The binder covers a largely hydrophobic surface of helices, strands and loops, edged with acidic residues, on a bacterial two-component system response regulator.

Target sequence: MVKQRKGVTILIADDDEDDRLLLKEALEENALSHTLHFVEDGEELMNYLHRQGKYADLSEVALPNLILLDLNMPRKDGREALQEIKADPQLRRIPVVVLTTSQAEEDIEQSYDLGVSSFITKPVTFESLVQLMKTLGEYWFEIVELPTKR

Starting design, an 89-residue minibinder: SKKSAYFLIIVLLIYAFLAYPSDPKEAIILMEVAIKVVKDTPDDSDKERREKKQLLMLMYFILAMMALVNGDYELYEKSMREYEETKNQ

The predicted pose of the binder on its target:
Amino acid sequence: MVKQRKGVTILIADDDEDDRLLLKEALEENALSHTLHFVEDGEELMNYLHRQGKYADLSEVALPNLILLDLNMPRKDGREALQEIKADPQLRRIPVVVLTTSQAEEDIEQSYDLGVSSFITKPVTFESLVQLMKTLGEYWFEIVELPTKR
Amino acid sequence: SKKSAYFLIIVLLIYAFLAYPSDPKEAIILMEVAIKVVKDTPDDSDKERREKKQLLMLMYFILAMMALVNGDYELYEKSMREYEETKNQ
């Protein structure tokens, strides 16, 4: 039985067709493909977020819950897109996980204010995932109340 | 590939934590899937093996805490056992 996952949408901005295909296939095995949207460059990303162009009919669809953004896309690269997202009061609340090729890019983008956002320097490693888990875990423990023994 | 596995793990983790407030059972399922993907992802050096071990320990601990808060004590005990077994590898 295929599970439905309502209310959670991840937008992935990545111009590598092989990455998109493999991730989509892996998520289909877990019934997550319908909650995942892909864009191929920064212009398409901003058109999606603004409900413009071919995305104009999405005006009644909720904005993504998270954006996974590769900074090195052609045309309107990820850096330009990230600055536009940060400048928009409605969009800047969306968490962005940024994939970057250098520490210099990471240093610049760390000023982006997102709740659980993080930067992951390529190539992604197990160490990168450890840091992500630490960040997500710390946030989670701040918002939950653990049961007490009494 | 490793790259695809890493992206899948990132997506699964984020979905789990975003889902938790409204659907803790779904968050737990997503964490369990993420753990399976991590376990199936190759570690090609002693450094990667240590980092993968550290990652799995964190994931099992958080899974145990999610189970505890959700009142699933059987899963809590199982997850803490997996945490300890991973630590002792």
């Amino acid at each position: 039985m295929v599970k439905q996952r309502k209310g959670v949408t991840i937008l992935i901005a990545d111009d590598d067709e092989d990455d998109r295909l493999l991730l989509k296939e892996a998520l289909e095995e877990n019934a997550l493909s319908h909650t995942l949207h892909f864009v191929e460059d920064g212009e398409e990303l901003m058109n999606y977020l603004h409900r413009q162009g071919k995305y104009a009919d999405l005006s009644e669809v909720a904005l993504p819950n998270l954006i996974l953004l590769d900074l090195n896309m052609p045309r309107k690269d990820g850096r330009e897109a990230l600055q536009e997202i940060k400048a928009d009061p409605q969009l800047r609340r969306i968490p962005v996980v940024v994939l970057t090729t250098s520490q210099a890019e990471e240093d610049i983008e760390q000023s982006y204010d997102l709740g659980v956002s993080s930067f992951i320097t390529k190539p992604v490693t197990f160490e990168s995932l450890v840091q992500l888990m630490k960040t997500l875990g710390e946030y989670w423990f701040e918002i939950v109340e653990l049961p007490t023994k009494r | 590939s490793k790259k695809s596995a890493y992206f899948l793990i990132i997506v699964l983790l984020i979905y789990a934590f975003l889902a938790y407030p409204s659907d803790p059972k779904e968050a737990i399922i997503l964490m369990e899937v993420a753990i399976k993907v991590v376990k199936d992802t190759p570690d090609d050096s002693d450094k990667e093996r240590r980092e993968k071990k550290q990652l799995l320990m964190l994931m099992y601990f958080i899974l145990a805490m999610m189970a505890l808060v959700n009142g699933d004590y059987e899963l809590y005990e199982k997850s803490m056992r997996e945490y300890e077994e991973t630590k002792n590898q």

Every structure and every shift in binding described here is predicted, and none is measured. Each trial modifies the incumbent, the best design so far, and its changes carry forward only if they improve on it. Binder sites are called positions, while names such as L129 denote target residues.

Q: Trial 1 makes I to K at position 9, which touches target L129 from the binder's first helix, and E to S at position 26, which forms a salt bridge with R5 from the second. What happens?

A: The modelled interaction gets weaker. Lysine still reaches L129, but serine has no lasting partner. The lost salt bridge or the new charge beside a leucine could be responsible.

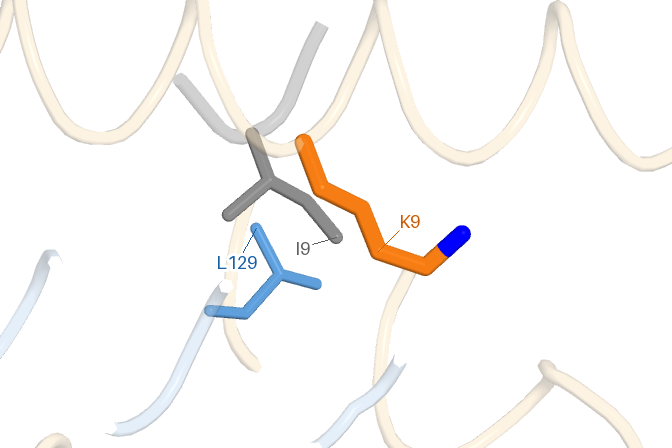
I to K at position 9 beside target L129, with the old side chain gray, the new one orange and target residues blue. Here and below, any dashes link polar atoms that lie close in one sampled model; some don't hold up in repeat predictions, and the text doesn't count them.

Q: Trial 2 pairs Y to F at position 20, against target W140, with I to S at position 62, which meets M133 and F141 from the third helix. How does it fare?

A: Predicted binding is about the same. Phenylalanine keeps W140 and adds V144, while serine only grazes M133. A gain may offset a loss, or both may be minor.

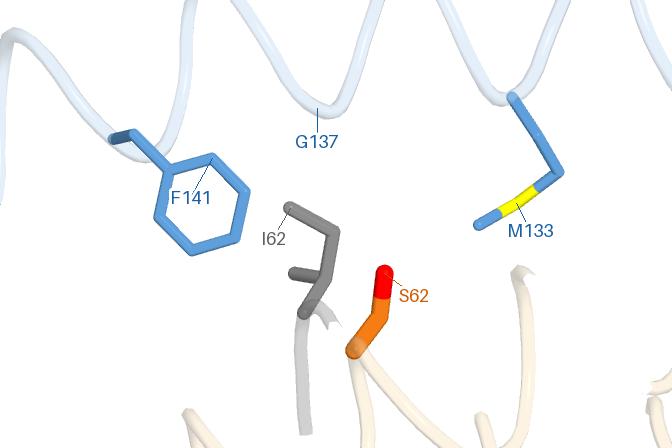
I to S at position 62, with target M133, G137 and F141.

Q: What follows in trial 3 from I to F at position 14, touching target I10 and L66, and M to K at position 59, touching M133?

A: The modelled interaction gets much weaker. The binder cannot be placed reliably, so contacts offer no explanation. Crowding by the ring and burial of a charge are both plausible.

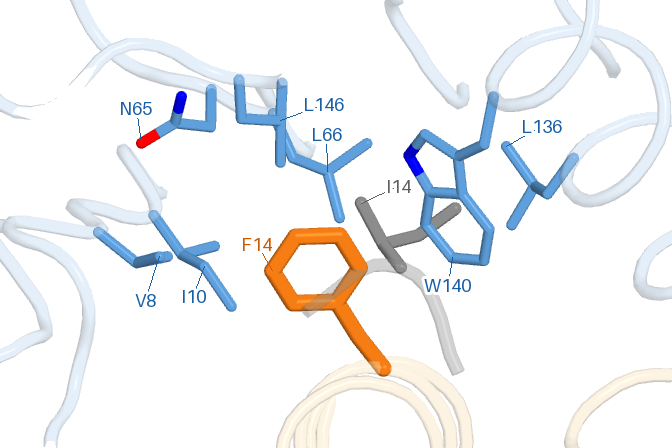
I to F at position 14, with target residues including I10, L66 and L136.

Q: Trial 4 alters the second helix: I to R at position 29, which has no stable target contact, and L to T at position 30, which rests on L32. What is the effect?

A: The modelled interaction gets stronger, and this becomes the incumbent. Arginine hydrogen-bonds to the backbone of target N30, while threonine only brushes L32. The long polar side chain may anchor this helix, though neither change is tested alone.

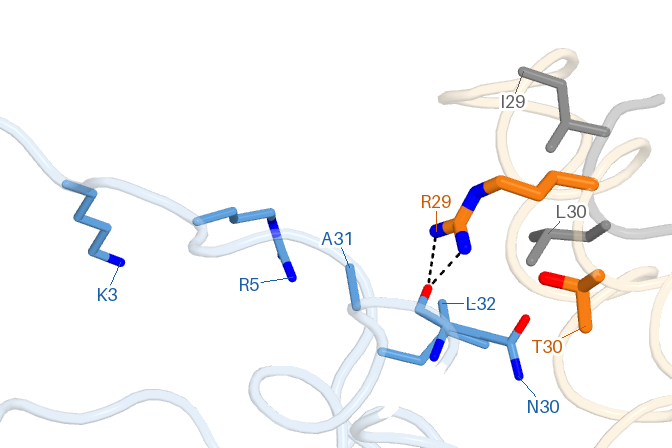
I to R at position 29 and L to T at position 30, near target N30, A31 and L32.

Q: Trial 5 tries V to L at position 33, against target N30, and P to L at position 42, a loop site grazing F126. Does anything shift?

A: The modelled interaction holds about steady. Each leucine repeats its predecessor's contact, suggesting that extra bulk finds little to grip here.

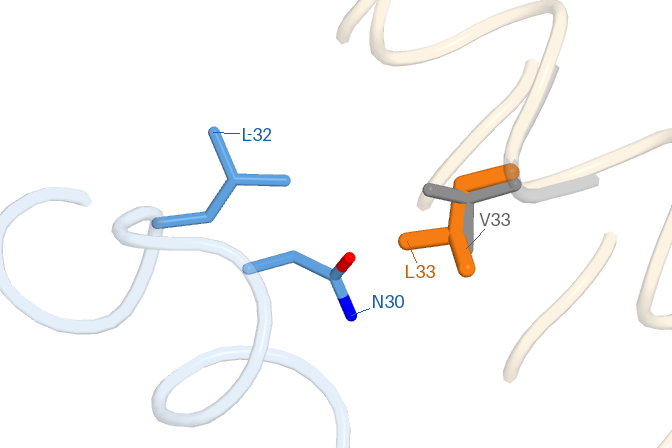
V to L at position 33, with target N30 and L32.

Q: In trial 6, I to W at position 9 accompanies I to Y at position 14. The first isoleucine touches target L129, the second L66 and V97. How do the rings do?

A: They weaken the modelled interaction. Tryptophan meets L132, and tyrosine meets I10, L66 and L136, but the binder shifts and position 6 loses V124, T125 and F126. The larger side chains may displace the first helix.

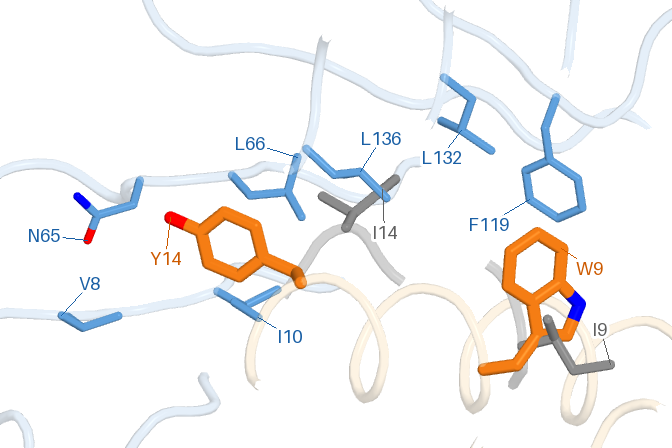
I to Y at position 14 and I to W at position 9, near target I10, L66, L132 and L136.

Q: Trial 7 shortens two side chains: E to D at position 51, against target F126 and E127, and I to A at position 62, against M133 and F141. What results?

A: Predicted binding hardly moves. Aspartate keeps both contacts, still placing a negative charge near E127. Alanine scarcely reaches M133, again suggesting that position 62 tolerates a small residue.

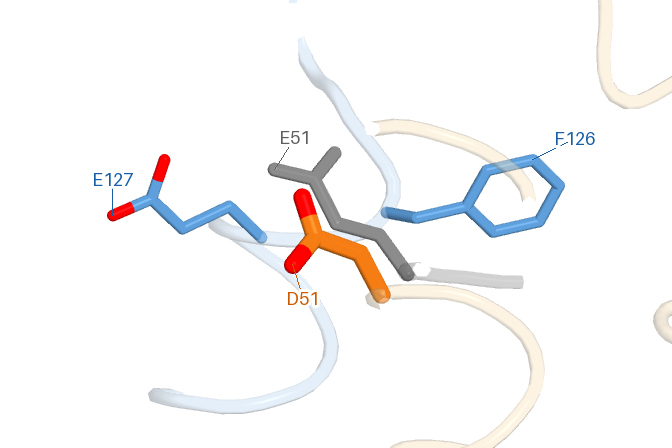
E to D at position 51, with target F126 and E127.

Q: Trial 8 combines F to V at position 7, contacting target D19, L23 and L99, with L to Y at position 55, contacting L129, V130 and M133. How does it compare?

A: The modelled interaction becomes far weaker. Valine keeps L23 and L99 but loses D19, while tyrosine retains the leucine's partners. Valine may leave a cavity, or tyrosine may fit its hydrophobic surroundings poorly.

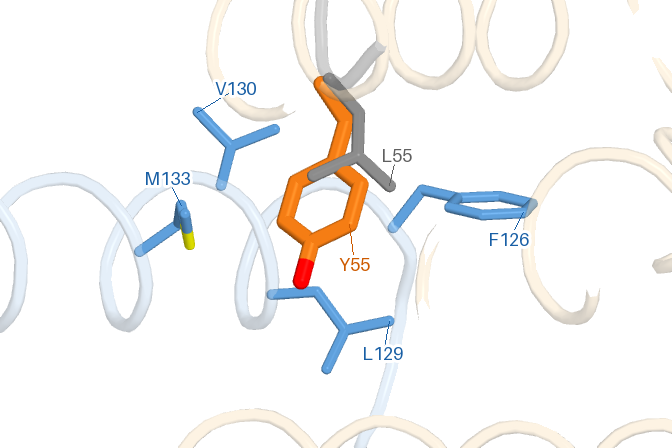
L to Y at position 55, with target F126, L129, V130 and M133.

Q: What comes of trial 9, with I to G at position 9, beside target L129, and I to N at position 62, beside M133 and F141?

A: The result is a weaker modelled interaction. Neither new residue holds a contact, and the binder moves, drawing position 6 away from V124, T125 and F126. Lost packing and glycine's tendency to loosen helices may both contribute.

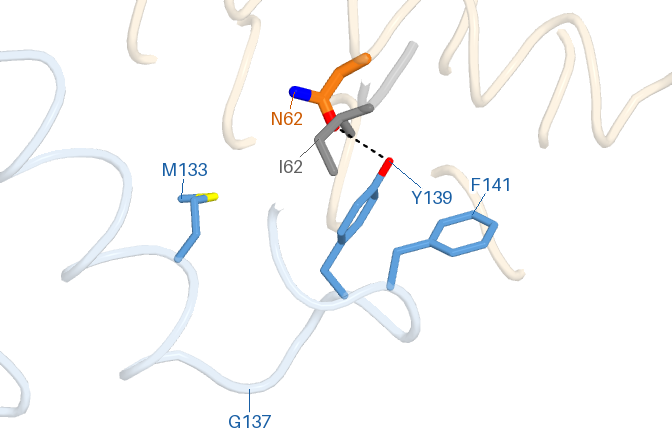
I to N at position 62, with target M133, G137, Y139 and F141.

Q: Trial 10 makes Y to D at position 6, which spans target V124, T125, F126 and L129, and V to S at position 69, which touches W140 and V144. What happens?

A: The modelled interaction is essentially unchanged. Aspartate keeps only V124, and serine just brushes V144. New packing by positions 7 and 11 may compensate, but the contacts do not clearly explain this tolerance.

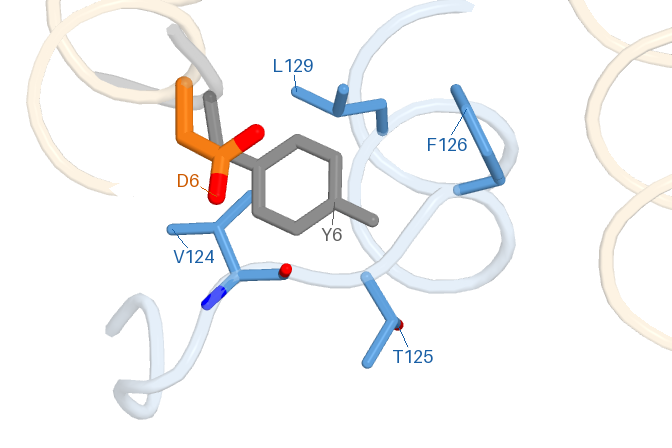
Y to D at position 6, with target V124, T125, F126 and L129.

Q: Trial 11 brings Y to R at position 15, lying against target V8, I10, L32 and T35, and E to Q at position 48, against F126. Which way does it go?

A: The modelled interaction weakens. Arginine keeps L32 and hydrogen-bonds to T35 but gives up V8 and I10, while glutamine stays on F126. The hydrogen bond probably fails to replace the ring's hydrophobic packing.

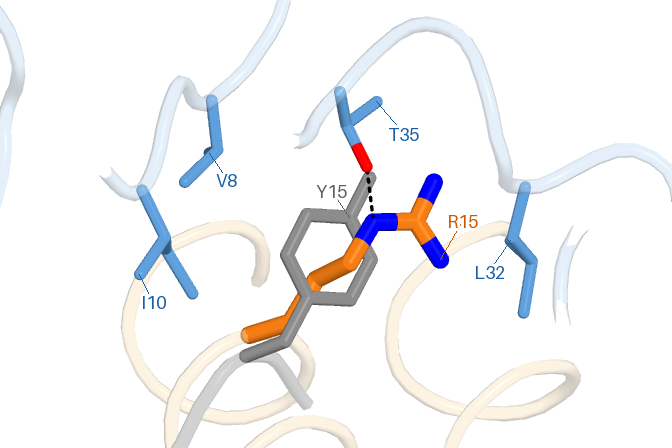
Y to R at position 15, with target V8, I10, L32 and T35.

Q: Trial 12 joins I to F at position 10, touching target L129 and L132, with E to D at position 51, touching F126 and E127. What is the effect?

A: The modelled interaction gets much stronger, and both changes enter the incumbent. Phenylalanine keeps L132 and reaches L99, I120 and P123, apparently filling a hydrophobic recess. It is the likelier cause, since aspartate keeps the same partners and was part of the neutral trial 7, but neither change is isolated.

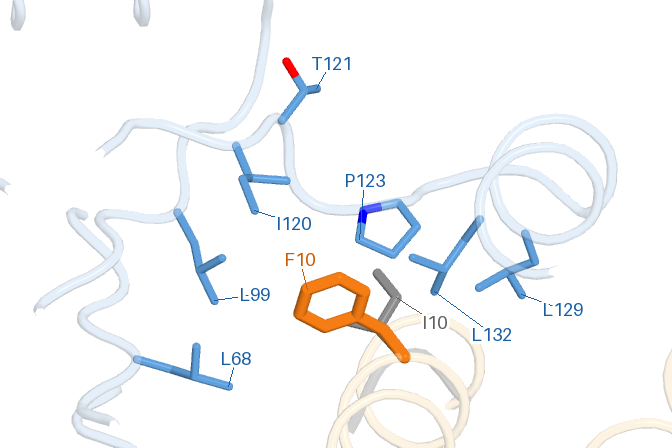
I to F at position 10, with target residues including L99, I120, P123 and L132.

Q: How does trial 13 fare, with I to F at position 9, on target L129, and F to L at position 61, on F141?

A: Predicted binding gets weaker. The new phenylalanine still touches only L129, and leucine loses hold of F141. A useful contact between rings may have been traded for unhelpful bulk.

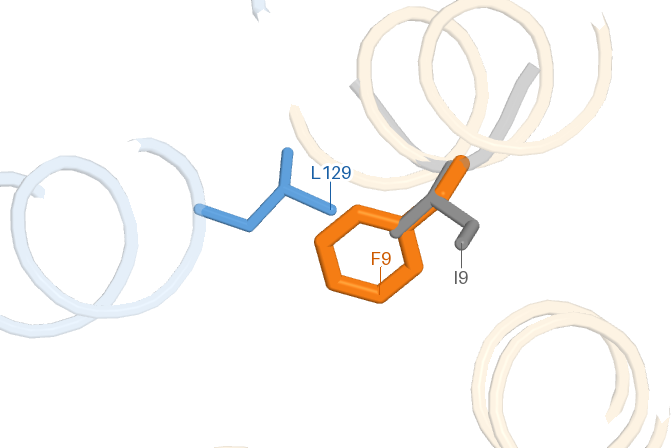
I to F at position 9, with target L129.

Q: Trial 14 makes F to I at position 7, now among target I12, D19, L23, L99 and K122, and L to V at position 13, against L132 and M133. What follows?

A: The modelled interaction weakens sharply. Isoleucine retains only L23, whereas valine keeps both partners. Together with trial 8, this suggests that a smaller branched residue cannot fill the ring's space at position 7.

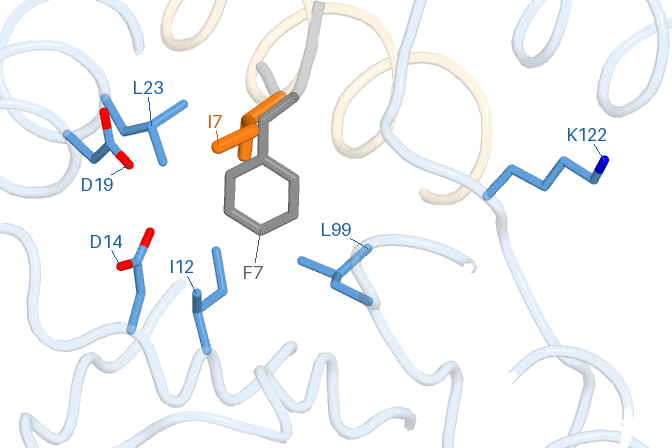
F to I at position 7, near target I12, D19, L23, L99 and K122.

Q: Trial 15 tries F to Y at position 10, among target L99, I120, P123 and L132, and V to M at position 69, on W140 and V144. How does it compare?

A: The modelled interaction is much weaker. Tyrosine touches I120, L129 and L132 but loses L99 and P123, and methionine only skims its neighbors. The recess may have no good place for a hydroxyl, although methionine could share the blame.

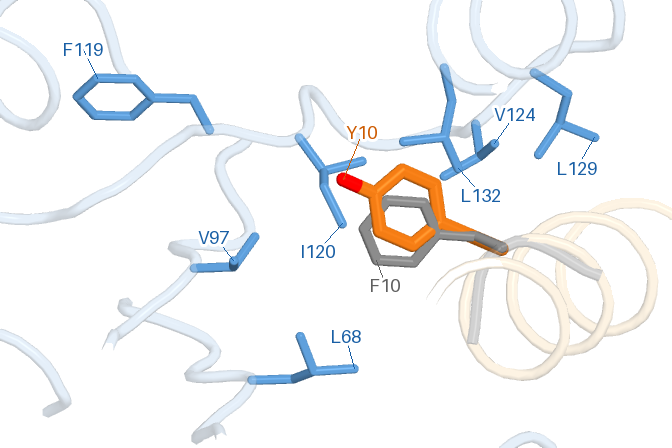
F to Y at position 10, with target residues including I120, L129 and L132.

Q: Trial 16 combines K to Y at position 3, salt-bridged to target D16, with I to W at position 9, against L129. What results?

A: The modelled interaction gets far weaker. Tyrosine merely grazes T101 and K122, tryptophan meets F126 and L129, and position 4 loses D19 and L22. Removing the positive charge may release the helix from this acidic edge, and tryptophan's bulk may add to the cost.

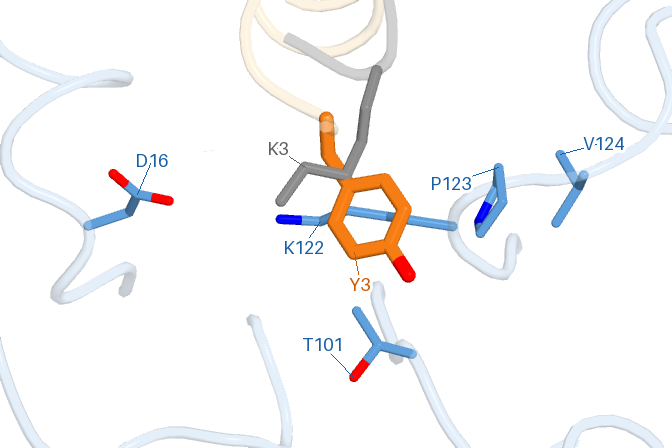
K to Y at position 3, with target residues including D16, T101 and K122.

The best design comes from trial 12 and is predicted to bind much more strongly than the start, with a confidently modelled interface. It carries I to F at position 10, I to R at position 29, L to T at position 30 and E to D at position 51.

Final sequence: SKKSAYFLIFVLLIYAFLAYPSDPKEAIRTMEVAIKVVKDTPDDSDKERRDKKQLLMLMYFILAMMALVNGDYELYEKSMREYEETKNQ

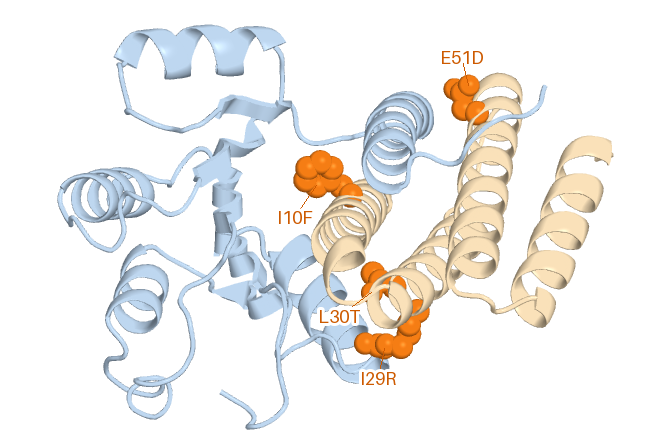
The final complex, with the target pale blue, the binder pale orange and side chains that differ from the start as orange spheres.

The predictions favor a hydrophobic first helix, with phenylalanine at positions 7 and 10 packing around target L99 and tyrosine at position 15 covering V8 and I10. In the third helix, they favor keeping leucine at position 55 against L129, V130 and M133, and phenylalanine at position 61 against F141. At the edges, lysine at position 3 suits the acidic patch, and arginine at position 29 can hydrogen-bond to the backbone of N30 and A31. Positions 6, 51, 62 and 69 can accept certain smaller residues.

Because the changes come in pairs, these preferences are inferences. The predictions argue against shrinking position 7, adding a hydroxyl at position 10, putting rings at position 14, removing the salt bridges at the edges, or replacing isoleucine at position 9 with lysine, glycine or an aromatic residue.